User: The target is an iron chaperone from Enterococcus asini.

Target sequence: MTIQERDPKQPKANAVYSGKVGKKSDSKTKQKTIAKPKATSKAAASKKAPANSEDAAVEAYLNAQPLERQGILRKVQQVIRQAAPDALEKISYGMPTFWQGKNLVHFANFKNHLSFYPTPPAIEHFAQELAGFKTSKGAVQFPYAKEIPYDLIEEITRWQVARQIKGE

Starting minibinder: EEEPDIEEELEMLEVILEILDEEEMEQFEEMMAAEAAAAMAAGGGGASSAAVRRVRRKVRQLRRVMRRRIRRLRRRRRRRQ

Computed backbone of the complex, before any changes:
Amino acid sequence: MTIQERDPKQPKANAVYSGKVGKKSDSKTKQKTIAKPKATSKAAASKKAPANSEDAAVEAYLNAQPLERQGILRKVQQVIRQAAPDALEKISYGMPTFWQGKNLVHFANFKNHLSFYPTPPAIEHFAQELAGFKTSKGAVQFPYAKEIPYDLIEEITRWQVARQIKGE
Amino acid sequence: EEEPDIEEELEMLEVILEILDEEEMEQFEEMMAAEAAAAMAAGGGGASSAAVRRVRRKVRQLRRVMRRRIRRLRRRRRRRQ
């Protein structure tokens, strides 16, 4: 646990995460500015979402989870976003859902595992990759006692997106 | 739209419930209730409208299905003993 605010008075080590290592317009119109796209750093990725938007409902779900799980759950959300950049996020069946013409995937936190619902065709297609996990027709459980397979979640989601685009 | 949605919802509920144990089913019921409560809170003027009534009806239907599923699962556990 490192409080980011520890650095405001000591911009040395924490100045790194203050985003000022090359500082800003200080000069860096050169290759160093390229290595740090300023537009990217000011993308308000951390802005608060309104409580009544679809993003707000998913954010509220995540904020209600145990603190020790929130990092993993947000990583799962991020990985699915990367695989399905055009999908809309909403709450369906009480859980975060990615929708692109149809529901693509759902995920949910339980006490001892992450539940992932990528639909029956995905469970069947990835049966070998999922063999070490508990599965059913349309669901798989990833225990927190093991490492969460983020690359597999991304792969499954990308496969679902490709199926949806092709109309299969 | 009500009939197709209900049938798809029941199928998805079966998928969700099939892998959950009894404690997790209780958590799932709370998740569904929280979704309904959030819909009521978010719809200030509209919260007492037809939209809120539809959500409450859907939650009521889902809870009925879940109770039947839970009862079935409890009977199967007793048979295994």

Model: Every structure here is a prediction, and each effect comes from comparing computed interfaces rather than from measurement.

User: What does E9R do to the binder?

Model: Predicted affinity is essentially unchanged, so the starting design remains the parent sequence. Glu9, in the first helix, rests against the target's Tyr93, as does arginine. Charge seems to matter little here.

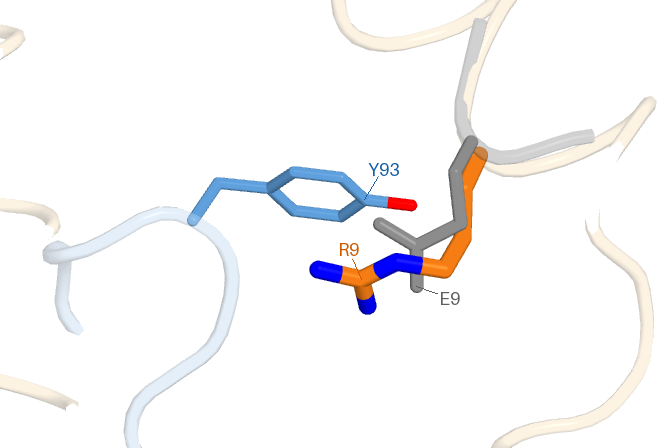
E9R beside the target's Tyr93, with the old side chain gray, the new one orange and target residues blue. Dashes in these pictures mark polar contacts in a single prediction; only those that persist from model to model count as bonds in the text.

User: And M32F, in the second helix?

Model: Predicted affinity falls. Both side chains touch the target's Tyr93, but flexible methionine may fit around that ring more easily than rigid phenylalanine.

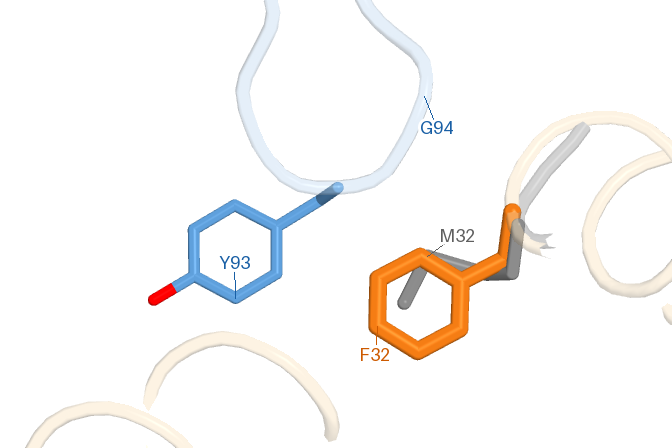
M32F with the target's Tyr93 and Gly94.

User: How does E24Y fare?

Model: It brings a large fall in predicted affinity. Glu24, in the second helix, lies against the target's Phe110 and hydrogen-bonds to its His113. With tyrosine, the binder cannot be placed reliably, so losing that bond and adding bulk are only possible explanations.

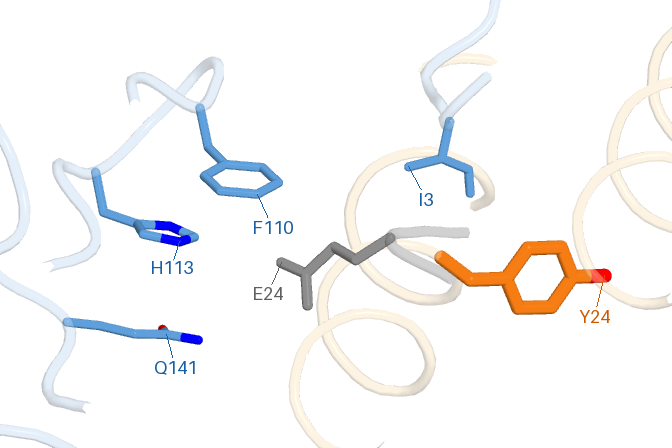
E24Y with the target's Phe110, His113 and Gln141.

User: What about M31W?

Model: This design has lower predicted affinity. Met31 sits against the target's Gly94 and Phe110, whereas tryptophan meets its Tyr61 and Gln65, and the binder shifts. The indole is probably too big for the original space.

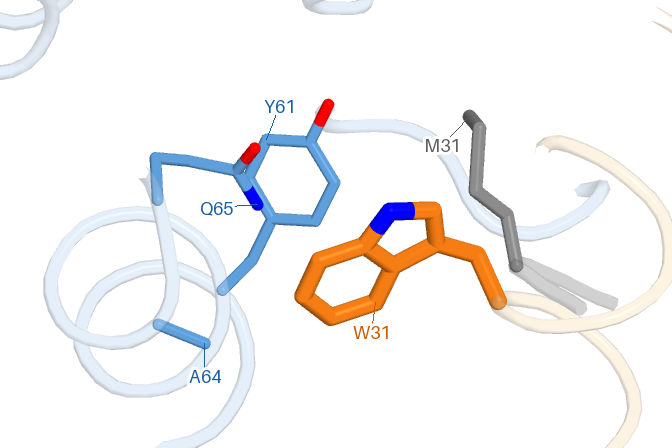
M31W near the target's Tyr61, Ala64 and Gln65, with the old binder laid onto the new pose.

User: What happens with G43A?

Model: Predicted affinity rises, and this design becomes the parent sequence. Neither residue has a steady target contact, though the binder's Lys58 now reaches the target's Tyr93. Alanine favors helices more than glycine does, so it may firm up the second helix.

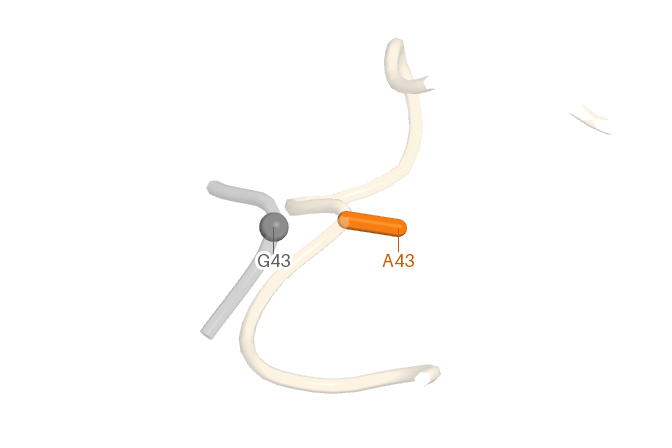
G43A, with no target residue close enough to draw.

User: What does E24L do on that background?

Model: Predicted affinity falls sharply, and no reliable binding arrangement emerges. Leucine could in principle cover the target's Phe110, but it cannot reproduce glutamate's hydrogen bond to the target's His113. Hydrophobicity alone appears insufficient.

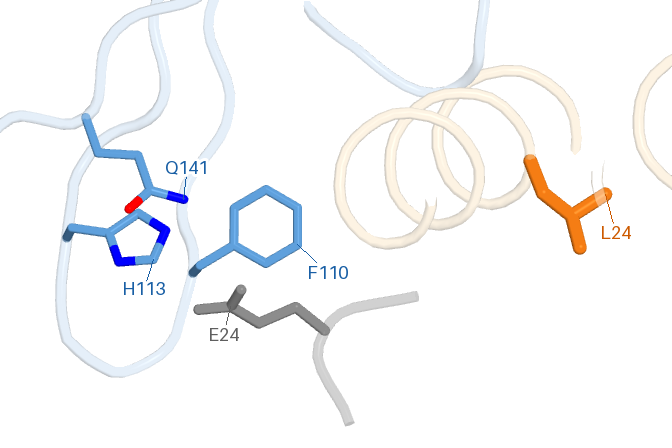
E24L laid onto the earlier design's pose, with the target's Phe110, His113 and Gln141.

User: And E24Y, now that Ala43 is present?

Model: Again the fall in predicted affinity is large, and the binder's placement is uncertain. Both replacements for Glu24 remove its carboxylate, which suggests that this group suits the area around the target's Phe110 and His113.

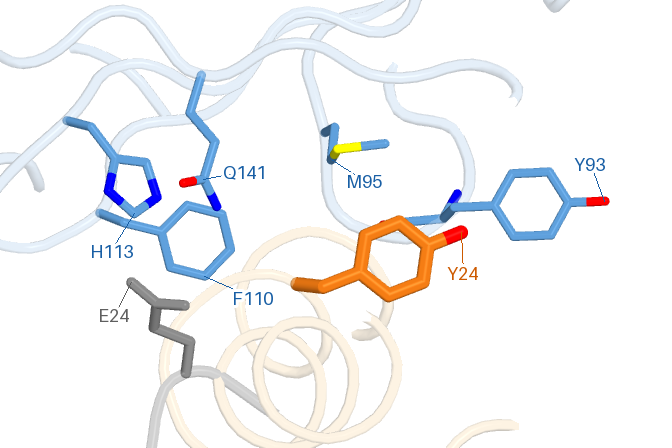
E24Y laid onto the earlier design's pose, with target residues including Phe110, His113 and Gln141.

User: How does I19L compare?

Model: It raises predicted affinity and joins the parent sequence. From the loop between the first two helices, leucine keeps isoleucine's contacts with the target's Lys134, Thr135, Ser136, Ala139 and Gln141, including a backbone hydrogen bond to Gln141, but leaves Val140. The binder's Phe28 and Met31 also gain contact with the target's Met95, so the different branching may let the whole face settle better.

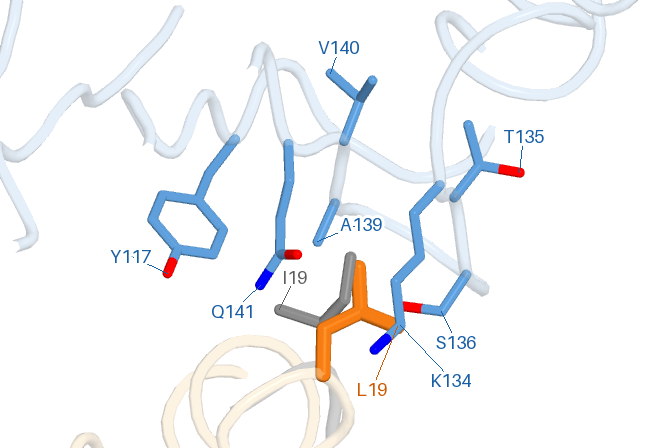
I19L with the target's Tyr117, Lys134 to Ser136 and Ala139 to Gln141.

User: What is the effect of E8D?

Model: Predicted affinity holds about level, and the parent sequence stays. Glu8 only grazes the target's Tyr93, and the shorter aspartate does likewise with the same charge.

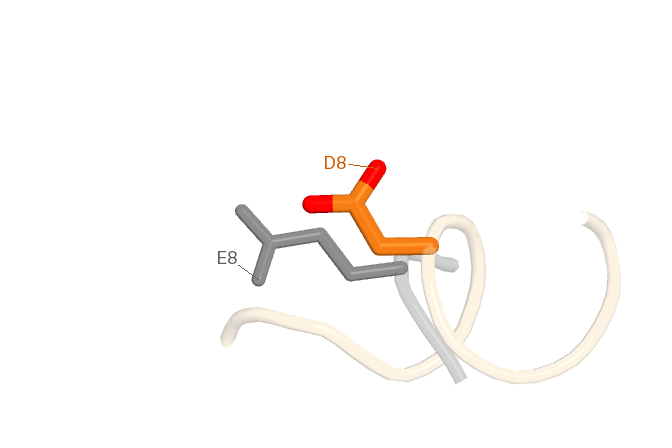
E8D, with no target residue close enough to draw.

User: What about M31S?

Model: There is no clear change in predicted affinity, and Met31 is kept. Serine gives up the target's Met95 and Phe110 but stays against its Gly94 and hydrogen-bonds to that backbone, while the binder's Phe28 picks up Phe110. These gains may offset the lost packing.

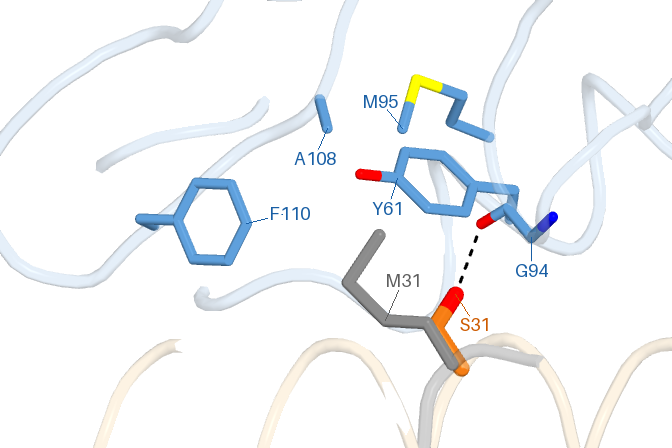
M31S with target residues including Gly94, Met95 and Phe110.

User: And E35Q?

Model: Predicted affinity falls. Like Glu35 in the second helix, glutamine touches the target's Ile91 and Gly94 and hydrogen-bonds to the backbone of its Tyr93 and Gly94. Elsewhere, the binder's Lys58 loses Tyr93, while its Glu24 regains a bond to His113. The contacts give no clear explanation, though a charged carboxylate may accept backbone hydrogen bonds more strongly.

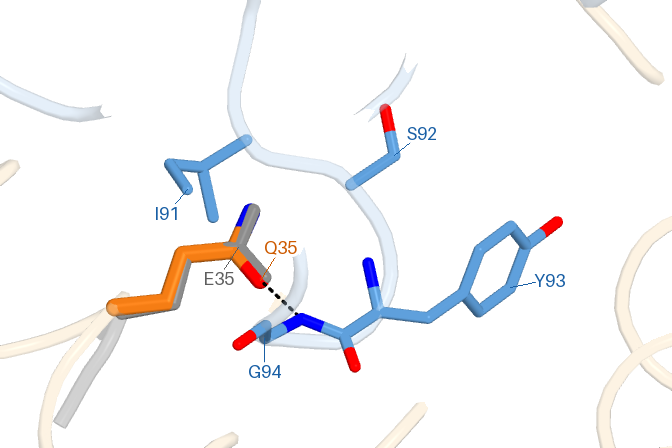
E35Q with the target's Ile91, Ser92, Tyr93 and Gly94.

User: What does E8D/M12K/L19F do?

Model: Together they lower predicted affinity steeply. Asp8 has no steady contact. In the first helix, Met12 touches the target's Tyr93, His106 and Tyr117; lysine loses Tyr117 but hydrogen-bonds to His106. Phe19 keeps most of leucine's contacts but loses the target's Ala139. Since E8D alone is neutral, the charge at 12 or the bulk at 19 is the likelier cause, but they cannot be separated.

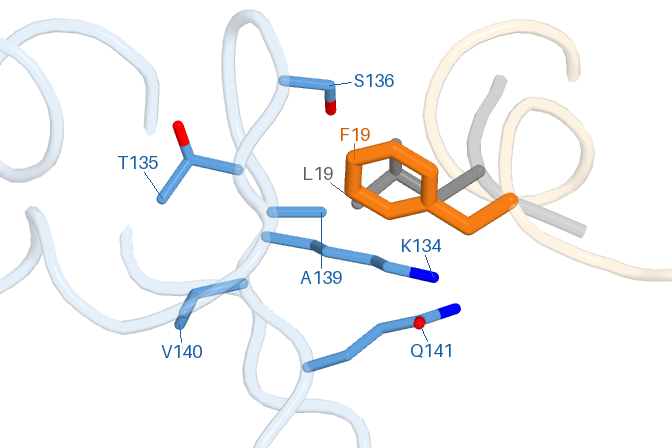
L19F with the target's Lys134 to Ser136 and Ala139 to Gln141.

User: How does Q27Y turn out?

Model: The result is a large fall in predicted affinity. Gln27, in the second helix, touches the target's Phe110 and hydrogen-bonds to the backbone of its Asn109. Tyrosine bonds to the Gly94 backbone instead, and the binder shifts, pulling its Ile16 off the target's Met95 and Tyr117. New bonds from the first helix apparently do not compensate.

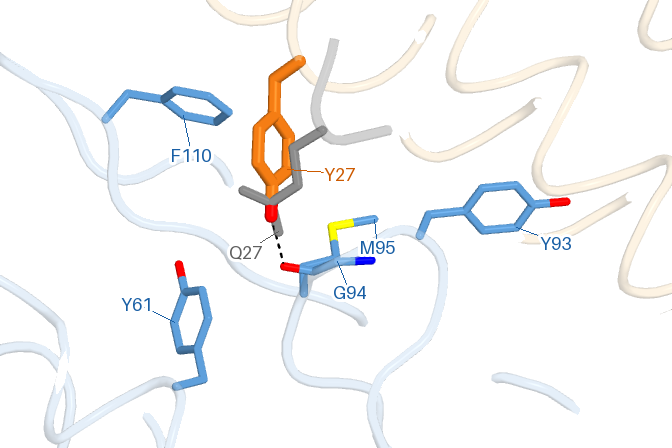
Q27Y with target residues including Gly94, Met95 and Phe110, the old binder laid onto the new pose.

User: What about E9A/M12E/E18D?

Model: Predicted affinity falls for this design. Ala9 lies against the target's Tyr93, and Asp18 adds a hydrogen bond to its Ser136. Glu12 bonds to Tyr93 but loses methionine's contacts with the target's His106 and Tyr117. That loss plausibly outweighs the new bonds, though no substitution is isolated.

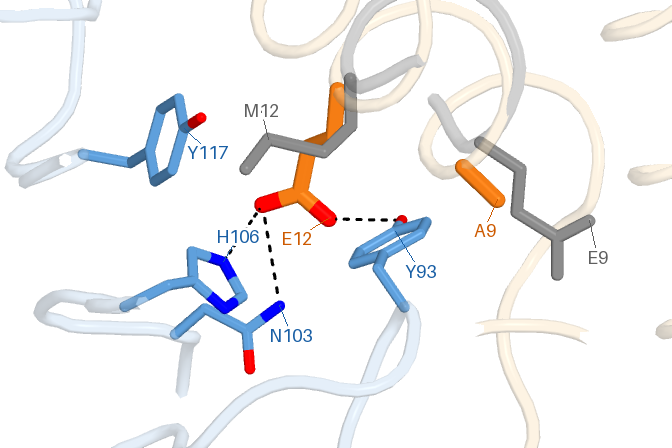
M12E and E9A with the target's Tyr93, Asn103, His106 and Tyr117.

User: And E11Q/A36L/G46N?

Model: Predicted affinity rises, and all three enter the parent sequence. Gln11, in the first helix, loses glutamate's salt bridge to the target's Lys137. Position 36 in the second helix and position 46 in the following loop have no steady target contact before or after. The contacts do not explain the gain, and no single substitution can take the credit.

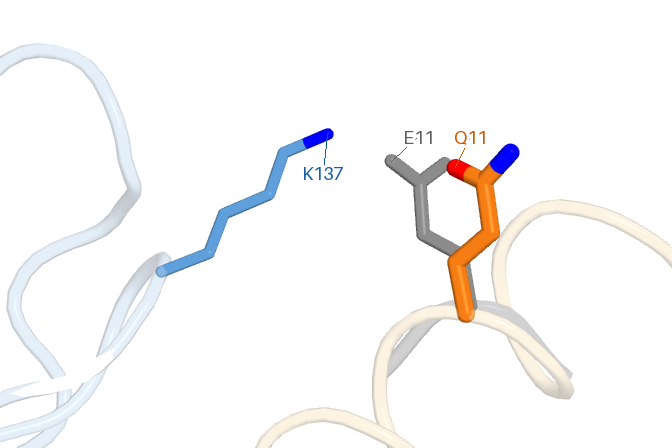
E11Q with the target's Lys137.

User: What does L20E do?

Model: Predicted affinity falls a long way. Leu20, in the loop after the first helix, lies against the target's Phe110, while glutamate finds no steady partner. The binder shifts, and its Ile16 leaves the target's Met95 and Tyr117. A charge seems poorly suited to this aromatic surface.

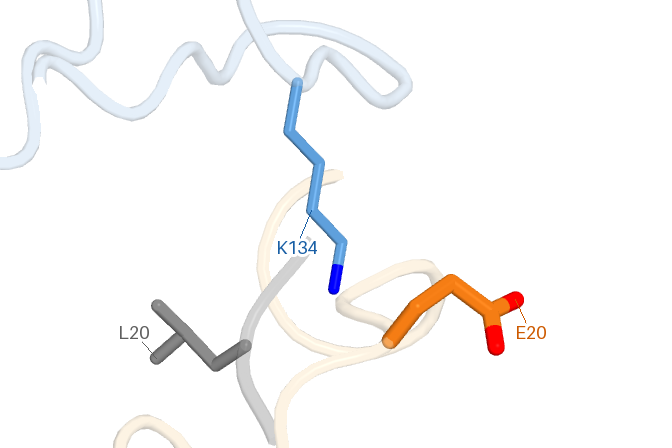
L20E with the target's Lys134, the old binder laid onto the new pose.

User: How does E7A/E9A/M12E fare?

Model: It lowers predicted affinity. Position 7 has no steady contact either way, and Ala9 touches the target's Tyr93. Glu12 keeps Tyr93 but again loses the target's His106 and Tyr117. M12E is the likelier cause, given the tolerance of arginine at 9, but it never appears without E9A.

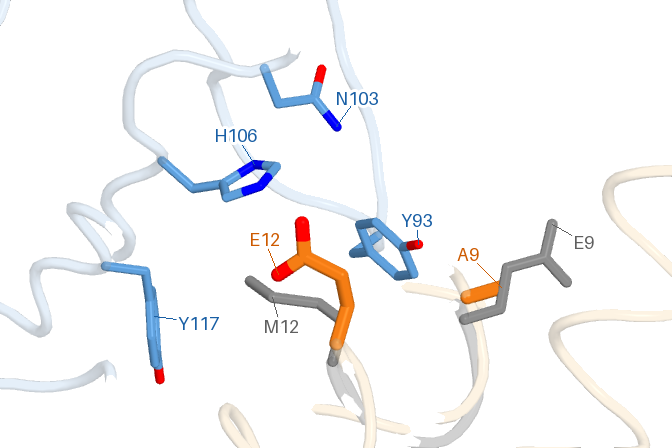
M12E and E9A with the target's Tyr93, Asn103, His106 and Tyr117.

User: And R80Q?

Model: Predicted affinity stays about the same, so Arg80 remains. Neither side chain, at the end of the third helix, makes steady contact with the target.

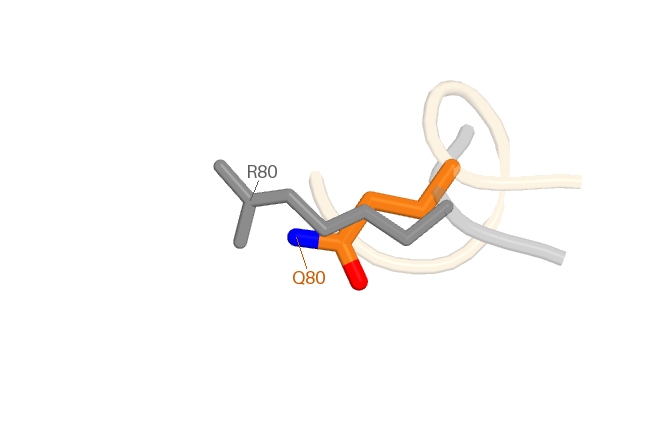
R80Q, with no target residue close enough to draw.

User: Which design is best overall, and what does this target want?

Model: The best carries E11Q/I19L/A36L/G43A/G46N, with a confidently modelled interface and far higher predicted affinity than the start.

Final sequence: EEEPDIEEELQMLEVILELLDEEEMEQFEEMMAAELAAAMAAAGGNASSAAVRRVRRKVRQLRRVMRRRIRRLRRRRRRRQ

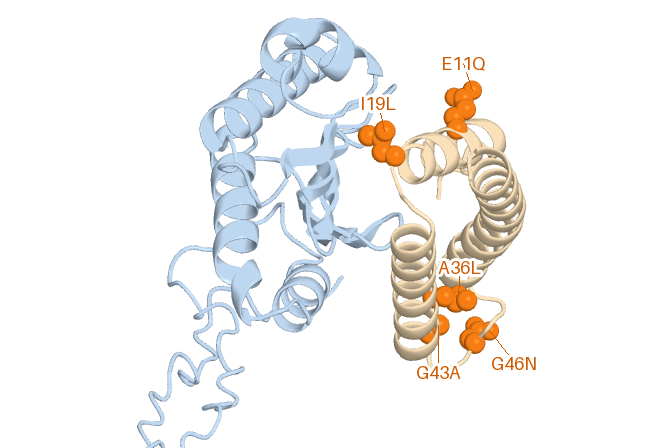
The final complex, with the target pale blue, the binder pale orange and side chains that differ from the start as orange spheres.

The predictions favor a hydrophobic face, built from the binder's Met12, Leu13, Ile16, Phe28, Met31 and Met32, around the target's Tyr93 and neighboring Met95, His106 and Tyr117. Methionine is preferred to phenylalanine at 32, and position 31 accepts serine but not tryptophan. Every design with a charge at 12 fares worse, though always alongside other substitutions. In the binder's loop, leucine is favored at 19, against the target's Lys134 to Gln141 stretch, and at 20, against its Phe110.

Around this face, the predictions favor Gln27 and Glu35 for bonding to the target's backbone, and Glu24 beside its Phe110, although the bond to His113 comes and goes. Away from the interface, alanine is preferred to glycine at 43, while 8, 9 and 80 tolerate the single substitutions tried. The changes to avoid are large aromatics at 24, 27, 31 and 32, leucine at 24, glutamate at 20 and glutamine at 35.